Editing a minibinder against a Plantibacter NIPSNAP family protein

Target sequence (possibly one domain of the protein): MITIHLRYRIDPEQLDTFTEYGRRWIRLVNRLGGDHHGYFLPAEGDNDEAFALFTFPSLAAYEQYRIAAETDPECIEAYELVRGTGCILRFERRFQRPLFGDERDEESQA

Starting binder sequence: MARISAARARRMSARSRRRFFRRLISEEDENELLNNPDALELAYFLLGGPPDATPEEQREVVEMAYHFAAQ

The predicted pose of the binder on its target:
Amino acid sequence: MITIHLRYRIDPEQLDTFTEYGRRWIRLVNRLGGDHHGYFLPAEGDNDEAFALFTFPSLAAYEQYRIAAETDPECIEAYELVRGTGCILRFERRFQRPLFGDERDEESQA
Amino acid sequence: MARISAARARRMSARSRRRFFRRLISEEDENELLNNPDALELAYFLLGGPPDATPEEQREVVEMAYHFAAQ
């Protein structure tokens, strides 16, 4: 299993737009074969930082999702929501092995 | 990663161009990528778009690819 860890730098004046973008992508990742763990929005401290975490069975599965998403009409609509707005200023993407601390770790390694 | 010219990017394989595109966007904010003509042209050629695209068409293609890389 591979977990994608996304850190976003966002425009705090457009948090409502970013929240809707995140809501759509939770569903879209799940529909396209992932397991989304959620978006984590600003609360206390910095007001311009957010995170997202989701898991795929393998890096190959993640790459197939990436290919599918680029032509998926709902994914394109989610992109159109933020296109040209400056809502997302930059991002960082990391690939990590998950450790859930439960029976999923045994299934992930089986 | 060292930057390369658009002329050199045209000689690369599609797989190599995609790898360099991912490196390029990880080193740039979106605004810096889209507002630097040399960076924009390089990113566009790494994506393999039509060679006769206008600068505005190139920007649209690169902007979309940048945002999809954030997923």

The site on the target combines helices bearing Tyr21, Trp25, Arg66 and Tyr79 with strands bearing Tyr8, Leu89, Arg90, Phe91 and Arg93. The 71-residue binder meets it with its second helix, the stretch just after, and its final helix and tail. All structures and changes in binding come from computation, with nothing measured at the bench. Every edit is to the binder, and each candidate is built on the running best and compared with it.

1. What happens when I25K and E63L are made together? Prediction: The pair is expected to reduce affinity and is dropped. Binder Ile25 had rested against target Phe91, and binder Glu63 had hydrogen-bonded to the backbone of target Gly84. The candidate cannot be placed reliably, and neither edit can be blamed alone.

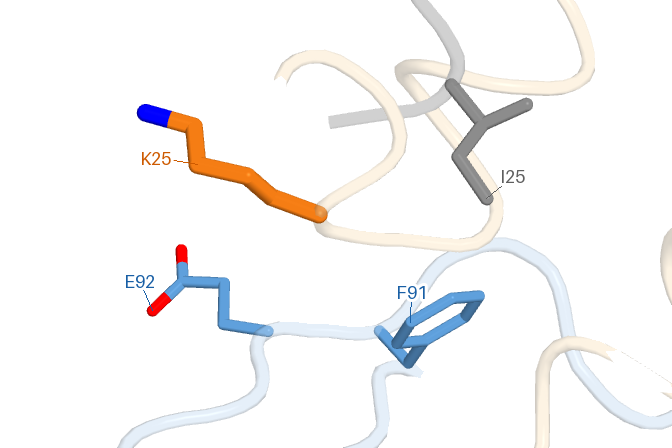
I25K near target Phe91 and Glu92, with the candidate laid onto the earlier pose, the old side chain gray, the new one orange and target residues blue. Only one of the repeated predictions is pictured each time, with dashes for its possible hydrogen bonds; the text follows the consensus of the predictions, so the two can differ.

2. How does D29S fare in the loop after the second helix? Prediction: It comes out ahead and becomes the running best. Binder Asp29 had formed a salt bridge with target Arg90, whereas serine only grazes target Leu89 and Arg90. The contacts do not explain the gain.

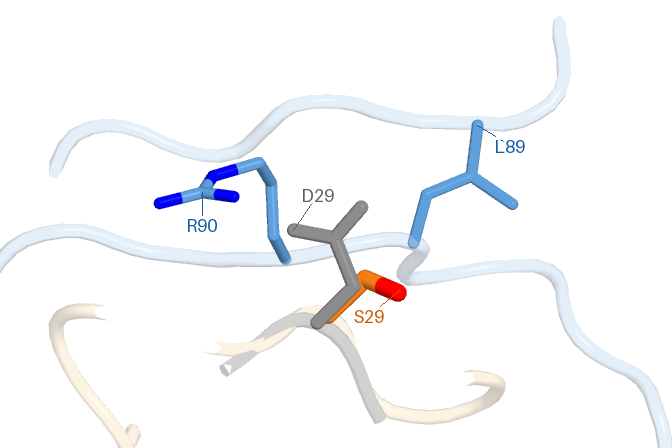
D29S beside target Leu89 and Arg90.

3. What does A70V do near the end of the binder? Prediction: It is predicted to weaken binding sharply and is discarded. Binder Ala70 lies against target Phe91 while its backbone hydrogen-bonds to target Tyr8. Valine yields no dependable pose, perhaps because its branched side chain needs more room.

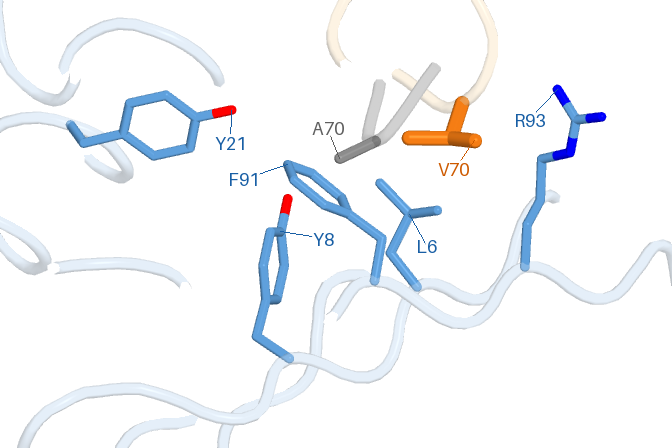
A70V among target Leu6, Tyr8, Tyr21, Phe91 and Arg93.

4. What follows from R22W in the second helix? Prediction: Affinity is expected to stay about level, so the running best stands. Binder Arg22 only brushes target Arg93 at this stage. Tryptophan leans on target Arg66 and Arg93, but the added contact brings no apparent benefit.

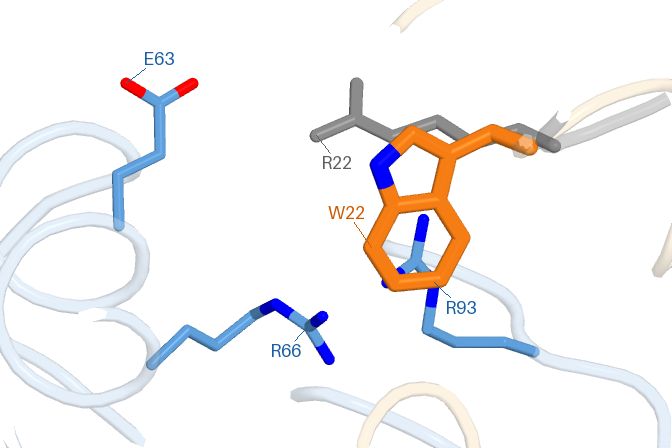
R22W near target Glu63, Arg66 and Arg93.

5. How does the final helix respond to H67F? Prediction: The edit is expected to enhance affinity and is kept. Binder His67 had touched target Tyr79, Val82 and Ile88; phenylalanine also reaches target Tyr21 and Trp25. A nonpolar ring probably suits this aromatic, greasy pocket better. Binder Gln71 shifts too, losing hydrogen bonds to target Tyr8, Tyr39 and Tyr62 and gaining one to Trp25.

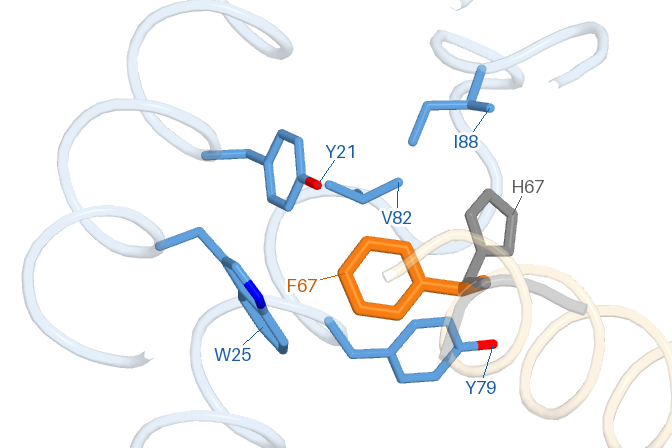
H67F among target Tyr21, Trp25, Tyr79, Val82 and Ile88.

6. What is the effect of A69D? Prediction: This candidate falls far behind in the prediction and is set aside. The backbone of binder Ala69 hydrogen-bonds to target Arg93, and with aspartate no convincing pose emerges. Despite the nearby target arginines, a larger, charged group may be hard to accommodate here.

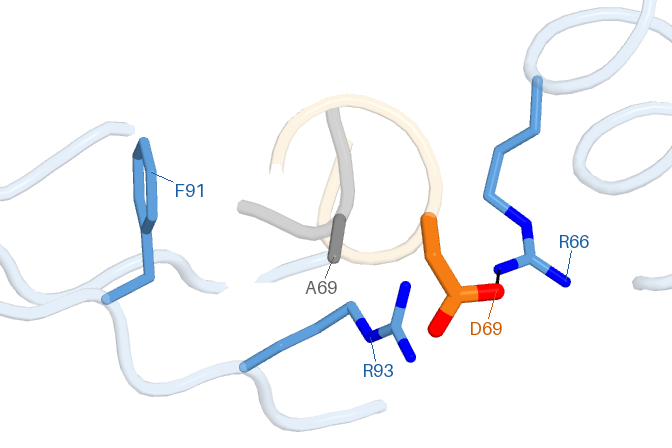
A69D near target Arg66, Phe91 and Arg93.

7. What about F67L? Prediction: A large drop in affinity is expected, so phenylalanine stays. Binder Phe67 spans the pocket from target Tyr21 and Trp25 to Ile88, while the leucine candidate has no reliable placement. Taken with histidine, this suggests the pocket favors a side chain both nonpolar and aromatic.

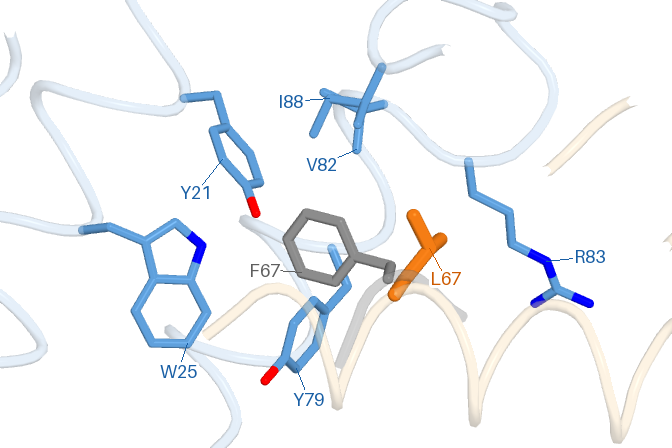
F67L among target Tyr21, Trp25, Tyr79, Val82 and Ile88.

8. How does E30D play out in the third helix? Prediction: It is predicted to weaken binding greatly and is not kept. Binder Glu30 makes a backbone-to-backbone hydrogen bond with target Leu89, and the candidate's pose is uncertain. Aspartate keeps the charge but is less at home in helices, so it may disturb the local backbone.

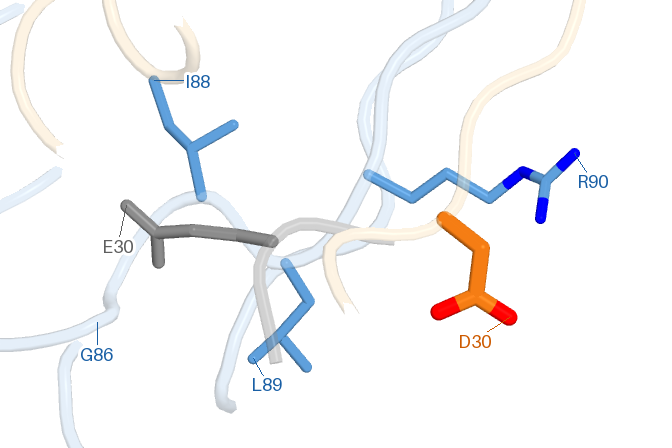
E30D near target Gly86, Ile88, Leu89 and Arg90, with the candidate laid onto the earlier pose.

9. Where does I25A leave the design? Prediction: It comes out ahead and is carried forward. Alanine still meets target Phe91, as isoleucine did. Binder Ser26 trades a backbone hydrogen bond to target Arg90 for contact with Phe91, and binder Arg22 gains a salt bridge to target Glu63. The smaller side chain may let the helix settle more favorably.

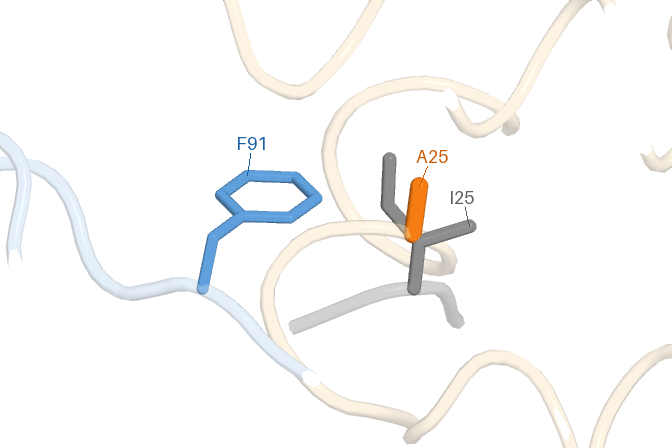
I25A beside target Phe91.

10. What do R22W and M64Y do together? Prediction: They are expected to reduce affinity steeply, and both are dropped. Binder Arg22 had paired with target Glu63, and binder Met64 had nestled against target Ile76 and Tyr79. No trustworthy pose results, and this candidate cannot separate the two edits.

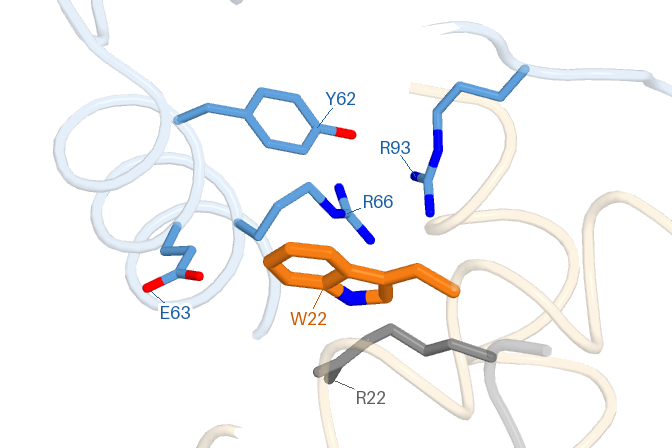
R22W near target Tyr62, Glu63, Arg66 and Arg93.

11. How does Y66W fare? Prediction: The candidate lands far behind, leaving the running best unchanged. Binder Tyr66 sits against target Phe91, while tryptophan spreads along target Ile88 through Phe91. Binder Glu32 gains a salt bridge to target Arg90, but binder Gln71 loses its backbone hydrogen bond to target Tyr65. The bulkier ring may displace the binder's end.

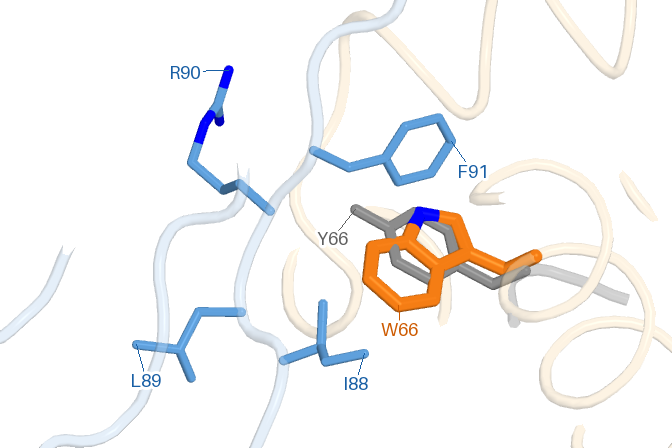
Y66W along target Ile88, Leu89, Arg90 and Phe91.

12. What comes of S26E with E63D? Prediction: Together they are predicted to strengthen binding, and both join the running best. Binder Glu26 keeps serine's contact with target Phe91 and adds a salt bridge to target Arg93. Binder Asp63 retains the hydrogen bond to the target Gly84 backbone and now touches and hydrogen-bonds to target Tyr79. Either edit, or both, could account for the gain.

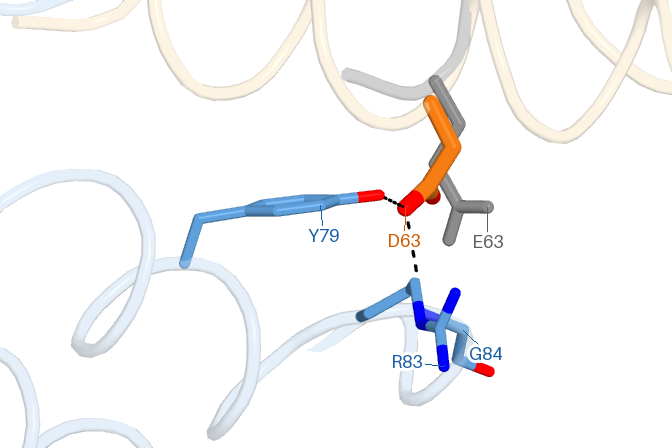
E63D near target Tyr79, Arg83 and Gly84.

13. What does M64Y do alone? Prediction: Much weaker binding is expected, so methionine remains. Binder Met64 fits against target Ile76 and Tyr79, with its backbone hydrogen-bonded to Tyr79. Tyrosine leaves the pose in doubt; a rigid ring may fit less well than a flexible chain.

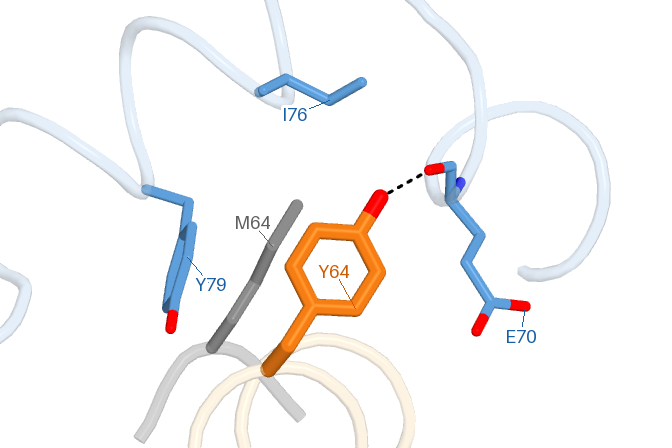
M64Y near target Glu70, Ile76 and Tyr79.

14. How does Y66W behave in the current running best? Prediction: It is predicted to weaken binding markedly and is left out. Binder Tyr66 now hydrogen-bonds to the backbone of target Leu89. Tryptophan again covers target Ile88 through Phe91 but lacks that bond. New salt bridges form elsewhere, yet binder Glu30, Asp63 and Met64 each lose a hydrogen bond, suggesting that the larger ring unsettles the interface.

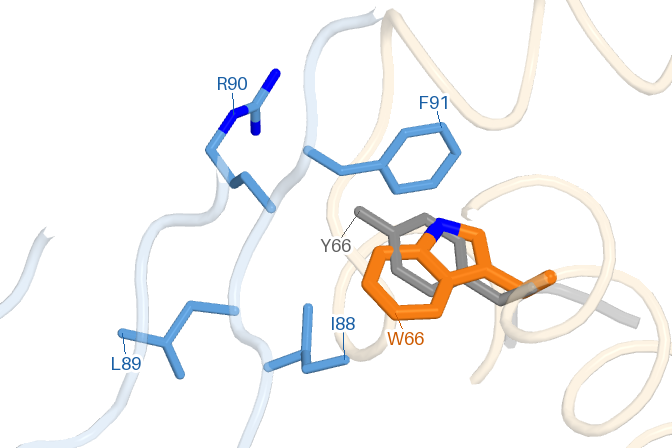
Y66W beside target Ile88, Leu89, Arg90 and Phe91.

15. What is the result of R22L? Prediction: It comes out behind, and arginine is retained. Binder Arg22 pairs with target Glu63 and lies along the like-charged target Arg66; leucine hardly reaches Arg66. Losing the salt bridge plausibly matters, since it was absent when tryptophan made little difference here.

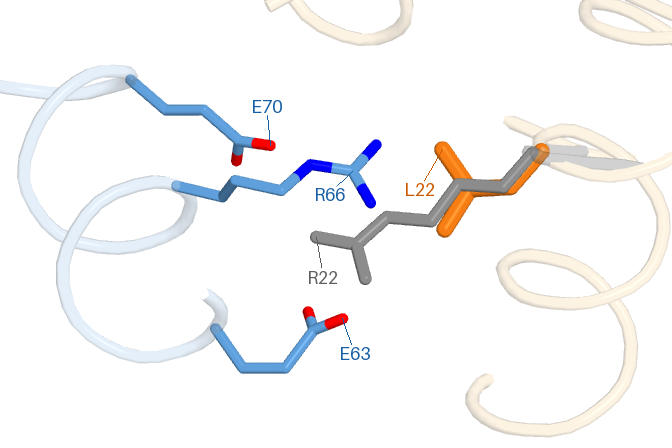
R22L near target Glu63, Arg66 and Glu70.

16. What if M64Y and Y66W are combined? Prediction: The pair is expected to reduce affinity and is not adopted. Binder Tyr64 hydrogen-bonds to the target Glu70 backbone and still meets Tyr79, but gives up Ile76. Binder Trp66 lacks tyrosine's bond to target Leu89, and binder Asp63 loses its bond to target Gly84. The contacts do not show why the setback is milder than with either edit alone.

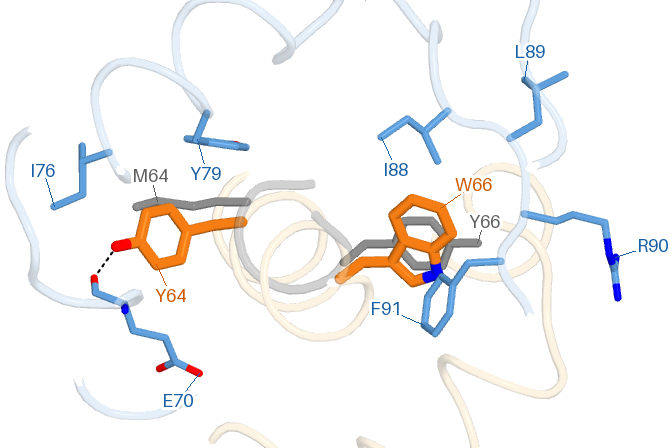
M64Y and Y66W with target Glu70, Ile76, Tyr79 and Ile88 through Phe91.

17. How do R22W and M64Y fare at this stage? Prediction: They fall far behind, and neither is kept. Binder Trp22 touches target Arg66 but cannot form arginine's salt bridge to target Glu63. Binder Tyr64 reaches the target Glu70 backbone, losing Ile76 and the backbone bond to Tyr79. M64Y alone is predicted to be very costly, so tryptophan's share is unclear.

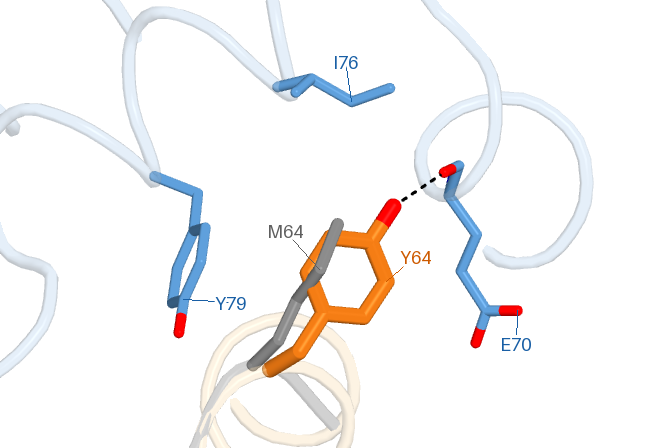
M64Y beside target Glu70, Ile76 and Tyr79.

18. What happens with E30N and M64Y? Prediction: A large loss of affinity is expected, and the running best stands. Binder Asn30 preserves the backbone bond to target Leu89, while binder Tyr64 again exchanges target Ile76 for Glu70. Binder Arg18 also loses its salt bridge to target Glu70, and binder Ala25 leaves target Phe91. The effect of E30N itself is not isolated.

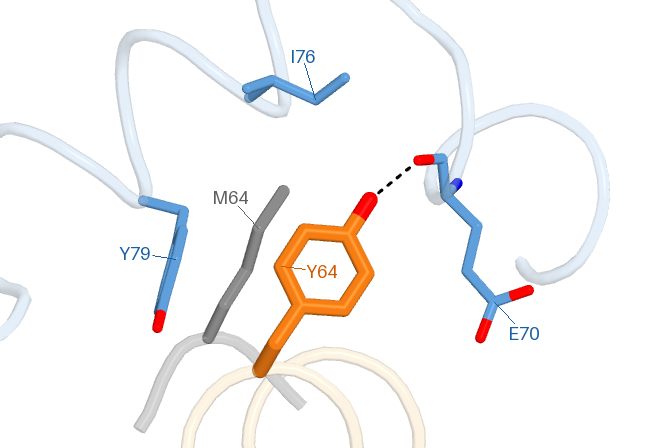
M64Y among target Glu70, Ile76 and Tyr79.

The best design overall is candidate 12, carrying I25A, S26E, D29S, E63D and H67F. It comes out far ahead of the start in the prediction, with a confidently modelled interface.

Final binder sequence: MARISAARARRMSARSRRRFFRRLAEEESENELLNNPDALELAYFLLGGPPDATPEEQREVVDMAYFFAAQ

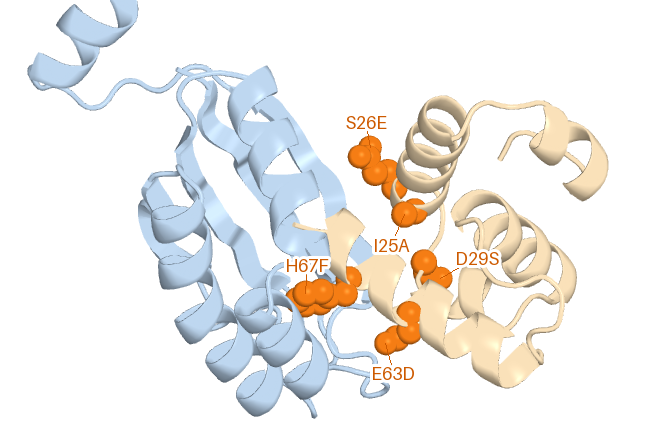
The final complex, with the target pale blue, the binder pale orange and side chains that differ from the start as orange spheres.

What does this target want from a binder? The predictions favor a final helix that presents phenylalanine at binder position 67 to the pocket of target Tyr21, Trp25, Tyr79, Val82 and Ile88. Beside it, they favor Met64 against target Ile76 and Tyr79, Tyr66 against target Leu89 and Phe91, and small alanines at 69 and 70, whose backbones form hydrogen bonds. Binder Phe68 and Gln71 also make extensive contact, though neither is varied.

Elsewhere on the binder, the predictions favor alanine at 25, serine at 29, glutamate at 30 and an Arg22 that can reach target Glu63. Glu26 and Asp63, which face target Arg93 and Tyr79 respectively, are supported only as a pair. The predictions argue against tyrosine at binder position 64, tryptophan at 66, leucine at 22 or 67, aspartate at 30 or 69, and valine at 70. Added bulk and broader contact do not by themselves improve predicted binding.